# Substitutions in a nanobody against a Limosilactobacillus DUF6877 protein

A glycine sat amid the bulky side chains of the target's helical binding site, leaving a gap among leucines, a tyrosine and a phenylalanine. The target was a DUF6877 domain-containing protein from Limosilactobacillus, possibly a single domain of it, and the binder was a 122-residue nanobody. All structures were computed, so every effect on binding is a prediction rather than a measurement.

Target sequence: MKDGTKRLRELMEEYDFPLEAIDDILYRLGLHFLSGGQPTDDYVWMQVRYFENLVKFGKVARKEKVK

Starting nanobody: QVQLQESGGGLVQAGGSLRLSCAASGTTFIILLAGWYRQAPGKERELVASITFNGRTDYADSVKGRFTISRDNAKNTVYLQMNSLKPEDTAVYYCAVFVVDISRGGALTAYWGQGTQVTVSS

In silico complex, binder last:
Amino acid sequence: MKDGTKRLRELMEEYDFPLEAIDDILYRLGLHFLSGGQPTDDYVWMQVRYFENLVKFGKVARKEKVK
Amino acid sequence: QVQLQESGGGLVQAGGSLRLSCAASGTTFIILLAGWYRQAPGKERELVASITFNGRTDYADSVKGRFTISRDNAKNTVYLQMNSLKPEDTAVYYCAVFVVDISRGGALTAYWGQGTQVTVSS
Repeated sequence: MKDGTKRLRELMEEYDFPLEAIDDILYRLGLHFLSGGQPTDDYVWMQVRYFENLVKFGKVARKEKVK
Repeated sequence: QVQLQESGGGLVQAGGSLRLSCAASGTTFIILLAGWYRQAPGKERELVASITFNGRTDYADSVKGRFTISRDNAKNTVYLQMNSLKPEDTAVYYCAVFVVDISRGGALTAYWGQGTQVTVSS
């Protein structure tokens, strides 16, 4: 099974997500892991899909690369 | 890896105050979510308070207005200020953190403290 948190980190490194959205997802993931959840769980991938949809529908900008 | 050291527990009379501290040490990491949980005898562990990396806080209804969670990023320390304590606040209090561990390729991991006893006498 694939680790959803790795994909989530890749998205956050590449795109400028709103701080409120990042805060919500990290809160949900934090509670998930503190209650014994796994990074391969569907719940983690639901958060990844949420961020991927923001990218797909043009709601976030790609971060500017450091020269 | 991360180690958590809790302190500040003890015996206090009802109406009193305590401040719990949780110092996180270890390899390079960033705390994304920190929380305080408590477990009284015969009861399930419950989330008392949490704080995100952006400083957003959340509290159990039973402690709202009395407890305040905070963090000091320079010291990697999380605090729980507990005011107007009641006998029903008696429990073992656990610090827990959800971190990104930079030394492990940015792995997202949870760590728990050993717990500190808080006893509130009437």

Residues are numbered sequentially along each chain, not by an antibody scheme. Each candidate was built from the running best and compared with it.

## L108F

Binder Leu108, in CDR3, lay against target Thr5. With phenylalanine there, the candidate was predicted to bind better and became the running best. Phe108 kept the same partner, and its larger ring probably covered that part of the surface more fully.

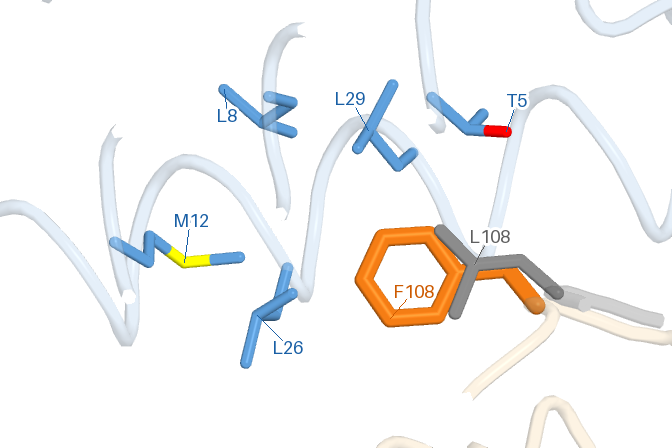
L108F, with the old side chain in gray, the new one in orange, and target Thr5, Leu8, Met12, Leu26 and Leu29 in blue. Dashes in these pictures mark polar contacts in a single prediction; some don't hold up in repeat predictions, and the text doesn't count them.

## G106Y

Binder Gly106, in CDR3, hydrogen-bonded through its backbone to target Arg9. Tyrosine left predicted affinity about the same and was not kept. The backbone bond survived and the ring rested against Arg9, but this extra contact apparently added little.

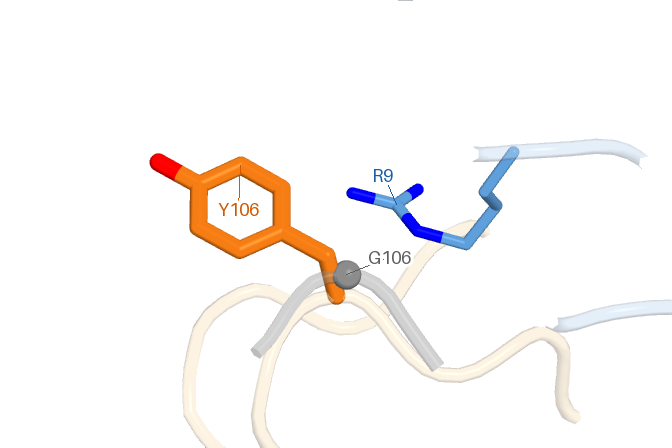
G106Y beside target Arg9.

## N54D and F108L

This candidate replaced CDR2 Asn54, which hydrogen-bonded to target Asp23, with aspartate, and returned binder Phe108, on target Thr5, to leucine. It was predicted to bind far worse and was discarded.

No reliable binding geometry emerged. A carboxylate beside Asp23 could have been repelled, but the reversion also undid an earlier gain, so the loss could not be assigned to either substitution alone.

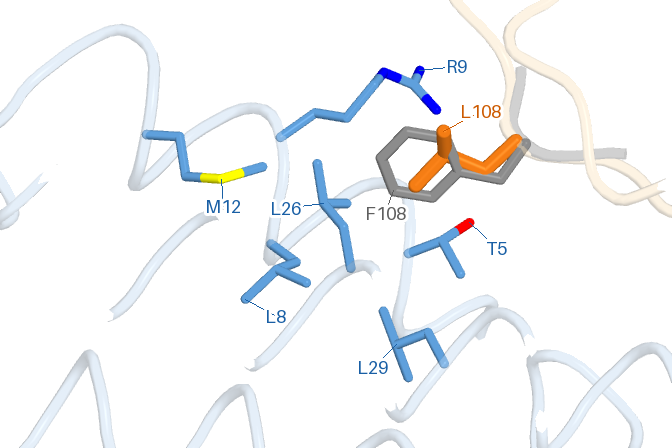
F108L among target Thr5, Leu8, Arg9, Met12, Leu26 and Leu29.

## T52I and F108L

CDR2 Thr52 hydrogen-bonded to target Asp23 and touched target Tyr27. It became isoleucine, while binder Phe108, next to target Thr5, again became leucine. Predicted affinity decreased sharply, and the running best stood.

The complex could not be modeled with confidence. Isoleucine may have been too large for the position, although its effect was not separated from that of the reversion.

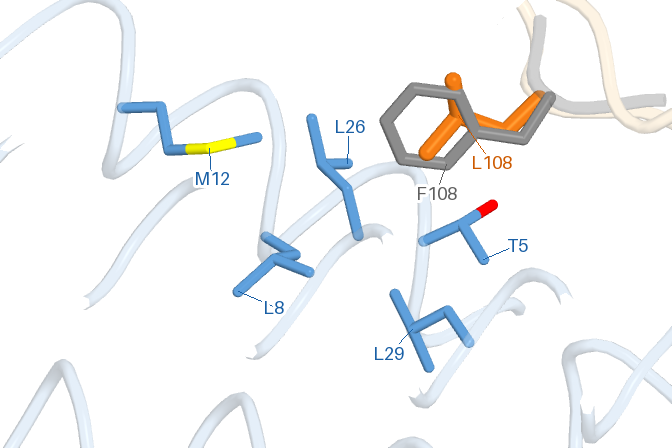
F108L near target Thr5, Leu8, Met12, Leu26 and Leu29.

## L32E

CDR1 Leu32 rested on target Leu26. With glutamate in its place, the candidate was expected to be a weaker binder and was dropped.

Glu32 still reached Leu26, as binder Phe108 now did, but binder Arg56 lost its salt bridge to target Asp23. Holding a charge against a leucine probably cost hydration without providing a polar partner.

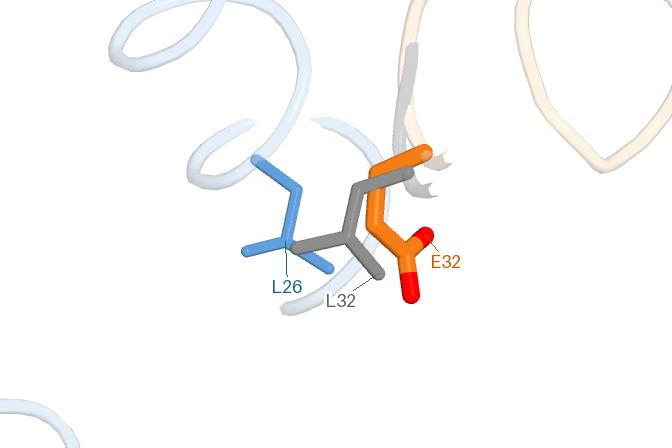
L32E against target Leu26.

## S50R

CDR2 Ser50 only grazed target Tyr27. Substituting arginine made little difference to predicted binding, so serine stayed.

Arg50 hydrogen-bonded to Tyr27 and lay against both it and target Leu31. Meanwhile, binder Leu33 lost contact with Leu31, and binder Tyr37 and Ala96 with target Leu34, suggesting that gains and losses canceled.

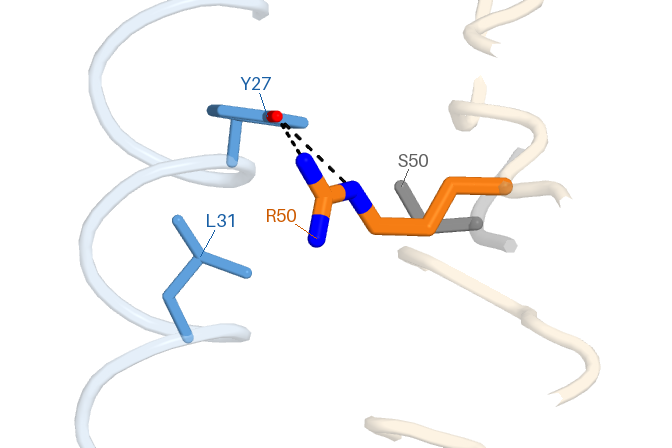
S50R with target Tyr27 and Leu31.

## F98N

CDR3 Phe98 covered target Leu29, Gly30 and Phe33. The asparagine candidate was predicted to bind far more weakly and was set aside. It gave no dependable pose to inspect, but a small polar amide was presumably a poor cover for the nonpolar patch around the glycine.

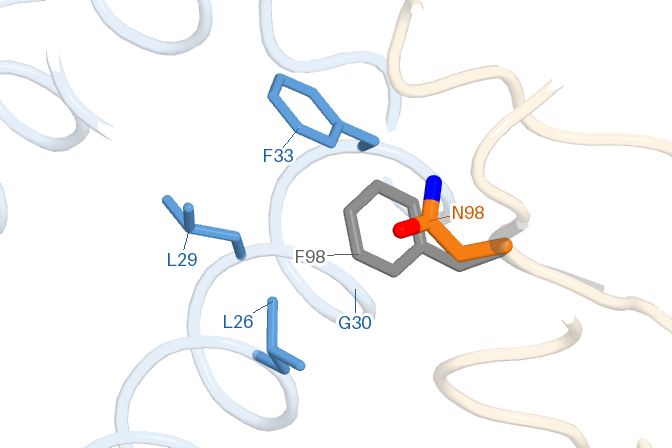
F98N with target Leu26, Leu29, Gly30 and Phe33.

## L33H and F53W

Histidine replaced CDR1 Leu33, which contacted target Tyr27, Gly30 and Leu31, and tryptophan replaced CDR2 Phe53, which had no consistent partner in the running best. The pair was predicted to bind much worse, and neither was kept.

The nanobody's placement became uncertain. A polar imidazole on a hydrophobic surface was a plausible cause, though the bulk of tryptophan could also have contributed.

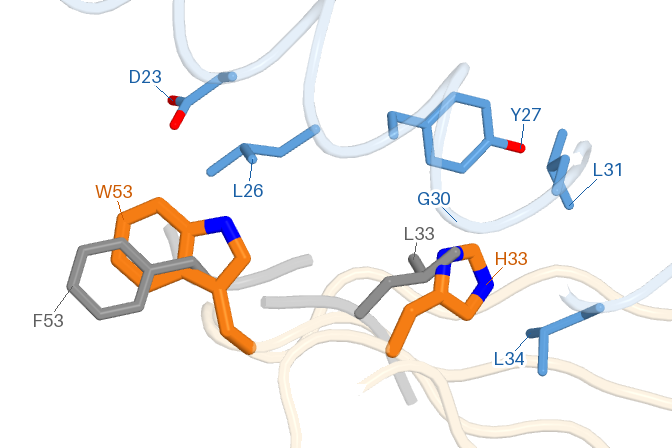
L33H and F53W with target Asp23, Leu26, Tyr27, Gly30, Leu31 and Leu34.

## L33Q and F98T

Binder Leu33 and Phe98 both touched target Gly30, the former also reaching target Tyr27 and Leu31, the latter target Leu29 and Phe33. When they became glutamine and threonine, predicted affinity decreased steeply, and the candidate was rejected.

No trustworthy complex was obtained. Together, the polar side chains likely removed much of the hydrophobic center of the interface, in unknown shares.

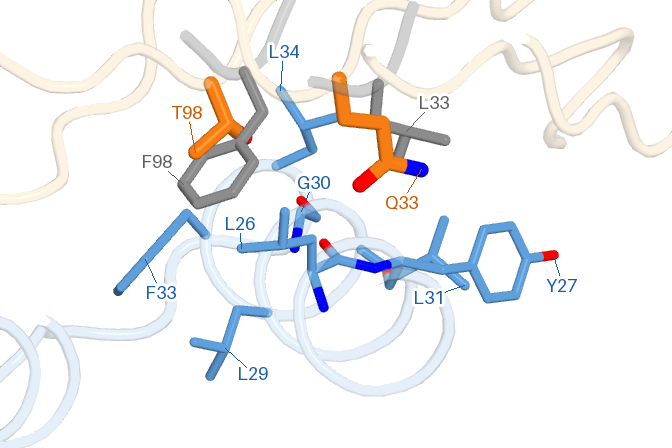
L33Q and F98T with target Leu26, Tyr27, Leu29, Gly30, Leu31, Phe33 and Leu34.

## L33F

Binder Leu33, on target Tyr27, Gly30 and Leu31, was next changed to phenylalanine. This candidate was predicted to bind more tightly, and L33F joined L108F in the running best.

The ring kept those partners and extended to target Leu34. Binder Asp58 exchanged its hydrogen bond to Tyr27 for a packing contact, and binder Arg56 lost its salt bridge to target Asp23. Broader nonpolar coverage over the glycine appeared to outweigh these polar losses.

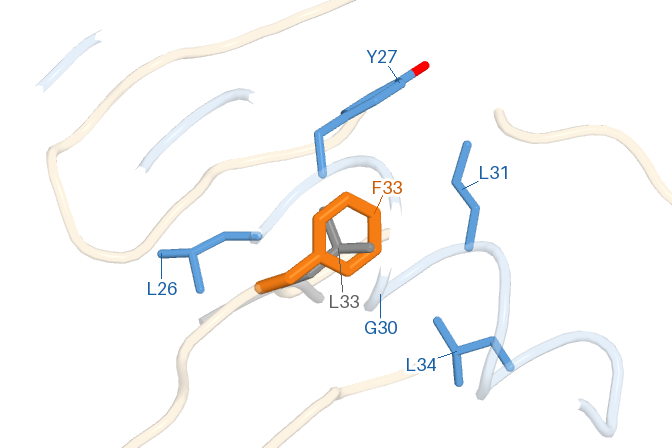
L33F with target Leu26, Tyr27, Gly30, Leu31 and Leu34.

## S50W

Binder Ser50, still in marginal contact with target Tyr27, became tryptophan. The result was expected to be a far weaker binder and was not carried forward.

Trp50 pressed against Tyr27, and binder Phe53 and Phe98 gained contact with target Leu26, but binder Arg56 and Asp58 stopped packing against target Asp23 and Tyr27, respectively. The rigid indole may have crowded its neighbors in a way that flexible arginine had not.

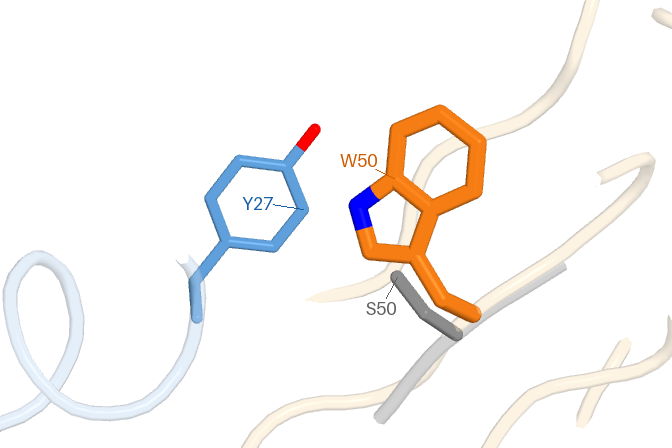
S50W beside target Tyr27.

## A96I

Ala96, at the base of CDR3, touched target Leu34. With isoleucine there, predicted affinity decreased, and alanine was retained.

Ile96 still met Leu34, but binder Phe33 and Tyr37 no longer did, and binder Arg56 lost its packing against target Asp23. New contacts from binder Leu47 to target Tyr27 and binder Phe98 to target Leu26 evidently did not compensate. The branched side chain probably displaced residues already fitted around Leu34.

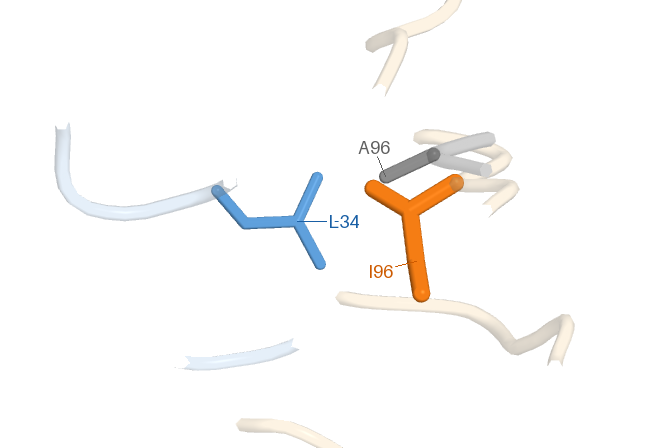
A96I against target Leu34.

## F53A

Binder Phe53 made only glancing contact with target Leu26. Trimmed to alanine, the candidate was predicted to bind worse and was dropped. Ala53 also just brushed Leu26, so the contacts did not explain the loss.

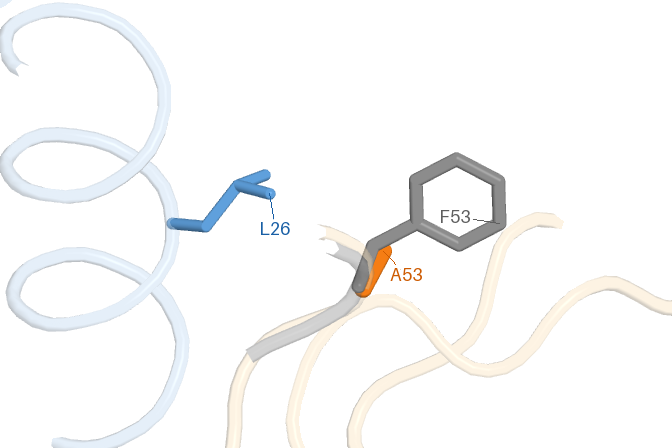
F53A near target Leu26.

## T52V

In the running best, binder Thr52 hydrogen-bonded to target Asp23 and touched target Leu26. Valine was predicted to bind about equally well and was not adopted.

Similar in shape but lacking the hydroxyl, Val52 nestled against target Asp23, Leu26 and Tyr27. This packing may have offset the lost bond, and the comparison with isoleucine tentatively suggested that size mattered more than polarity.

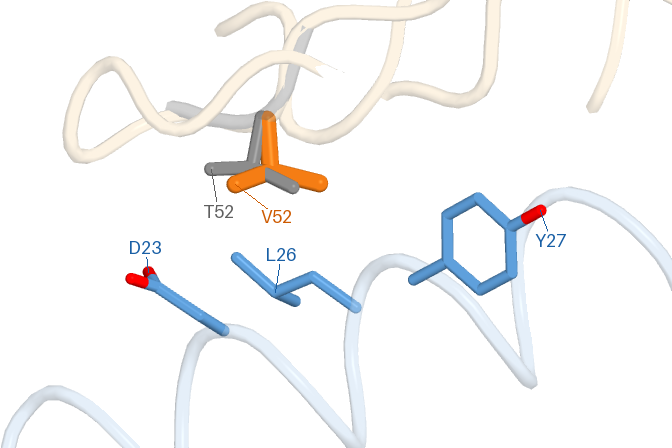
T52V with target Asp23, Leu26 and Tyr27.

## F53L and F98L

Leucine replaced both binder Phe53, which skimmed target Leu26, and binder Phe98, which covered target Leu29, Gly30 and Phe33. Predicted affinity increased, and both substitutions entered the running best.

Leu53 settled against Leu26, while Leu98 kept the partners of the ring it replaced. The backbone of binder Asn54, Gly55 and Arg56 gained hydrogen bonds to target Asp23. Smaller hydrophobic side chains may have let CDR2 sit closer, but neither substitution was tested alone.

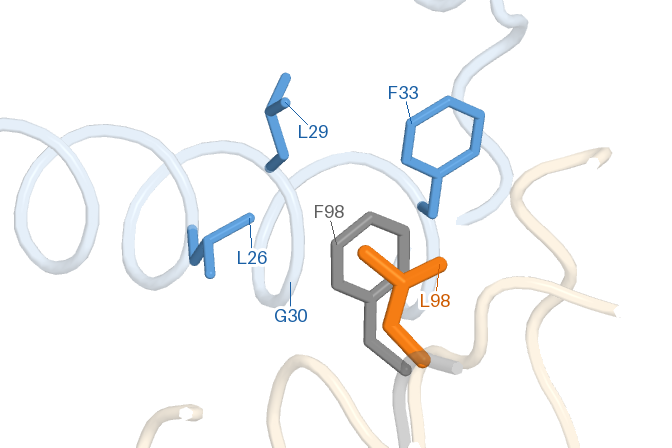
F98L with target Leu26, Leu29, Gly30 and Phe33.

## A107E

CDR3 Ala107 had no persistent contact with the target. Glutamate left predicted affinity essentially unchanged, and alanine remained. Glu107 only just reached target Arg9, probably too loosely for the opposite charges to matter.

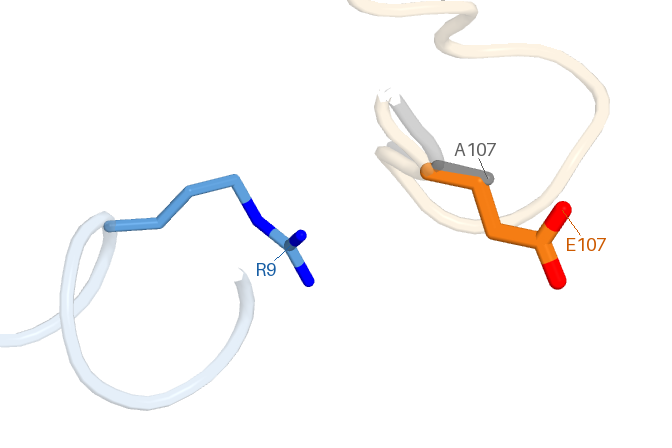
A107E near target Arg9.

## G106D

Binder Gly106, with its backbone hydrogen bond to target Arg9, was changed to aspartate. The candidate was predicted to bind about as well as the running best and did not replace it. Asp106 lay against Arg9 and formed a salt bridge with it, but the backbone bond disappeared, apparently an even trade.

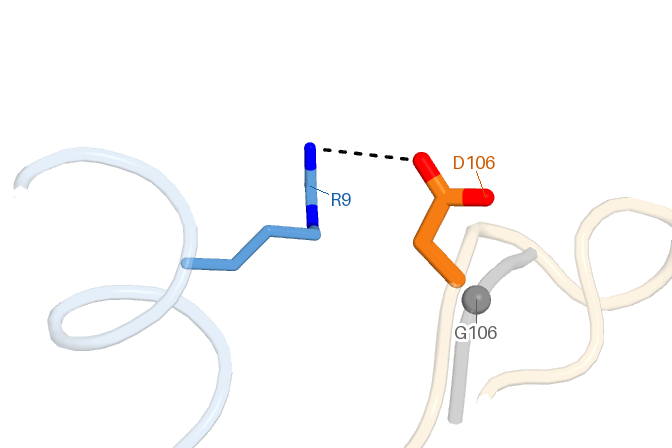
G106D beside target Arg9.

## G55S

CDR2 Gly55 hydrogen-bonded through its backbone to target Asp23. Serine produced no clear change in predicted binding and was not kept. Ser55 scarcely contacted Asp23, and the backbone bond from binder Arg56 was lost too, suggesting that these particular bonds contributed little.

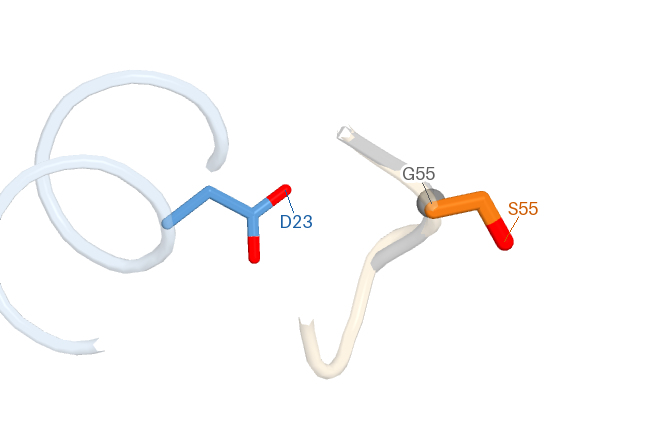
G55S near target Asp23.

## L98Q

Binder Leu98 sat over target Leu29, Gly30 and Phe33. With glutamine, the nanobody was predicted to bind far more weakly, so leucine stayed.

Gln98 hydrogen-bonded to the Gly30 backbone and still touched target Phe33, but no longer packed against Leu29 or Gly30. Binder Ala110 also lost contact with target Phe33 and Leu34. Because glutamine is close to leucine in size, polarity was the likely problem, consistent with F98N.

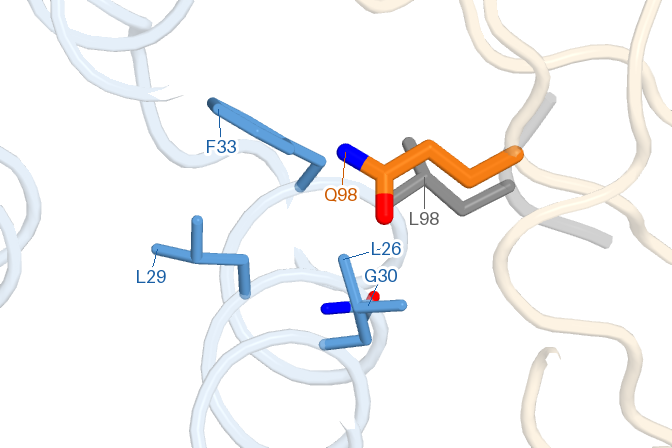
L98Q with target Leu26, Leu29, Gly30 and Phe33.

## L33F, F53L, F98L and L108F together

The best design overall carried these four substitutions. It was predicted to bind far better than the starting nanobody, and its interface was modeled with confidence.

Final nanobody: QVQLQESGGGLVQAGGSLRLSCAASGTTFIILFAGWYRQAPGKERELVASITLNGRTDYADSVKGRFTISRDNAKNTVYLQMNSLKPEDTAVYYCAVLVVDISRGGAFTAYWGQGTQVTVSS

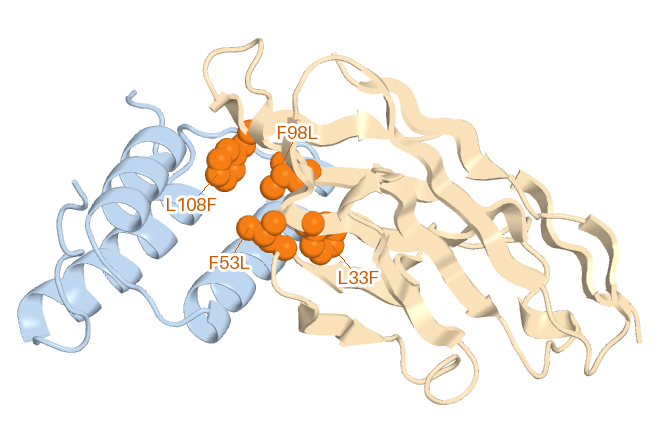
The final complex, with the target in pale blue, the binder in pale orange, and the L33F, F53L, F98L and L108F side chains as orange spheres.

## What the predictions favored

The predictions chiefly favored hydrophobic coverage of the target helix from Leu26 to Leu34. Binder positions 33 and 98 converged on target Gly30, with phenylalanine preferred at 33 and leucine or phenylalanine suitable at 98. Around them, the favored binder had Leu32 and Leu53 on target Leu26, and Phe108 on target Thr5, Arg9 and Phe33. A small residue at binder position 96 seemed to leave room for binder Phe33 and Tyr37 to join Ala110 and Trp112 around target Leu34.

At the polar edges, binder residues 52 and 54 to 56 engaged target Asp23, binder Arg56 formed a salt bridge with target Asp24, and the binder's Gly106 backbone held target Arg9. Compact threonine or valine served at binder position 52, while new side-chain contacts with Arg9 from positions 106 and 107 brought no predicted gain.

In the binder, the predictions disfavored polar side chains at 98, glutamate at 32, tryptophan at 50, isoleucine at 96 and alanine at 53. Polar residues at 33, isoleucine at 52, tryptophan at 53 and aspartate at 54 were also suspect, although each appeared only alongside another substitution.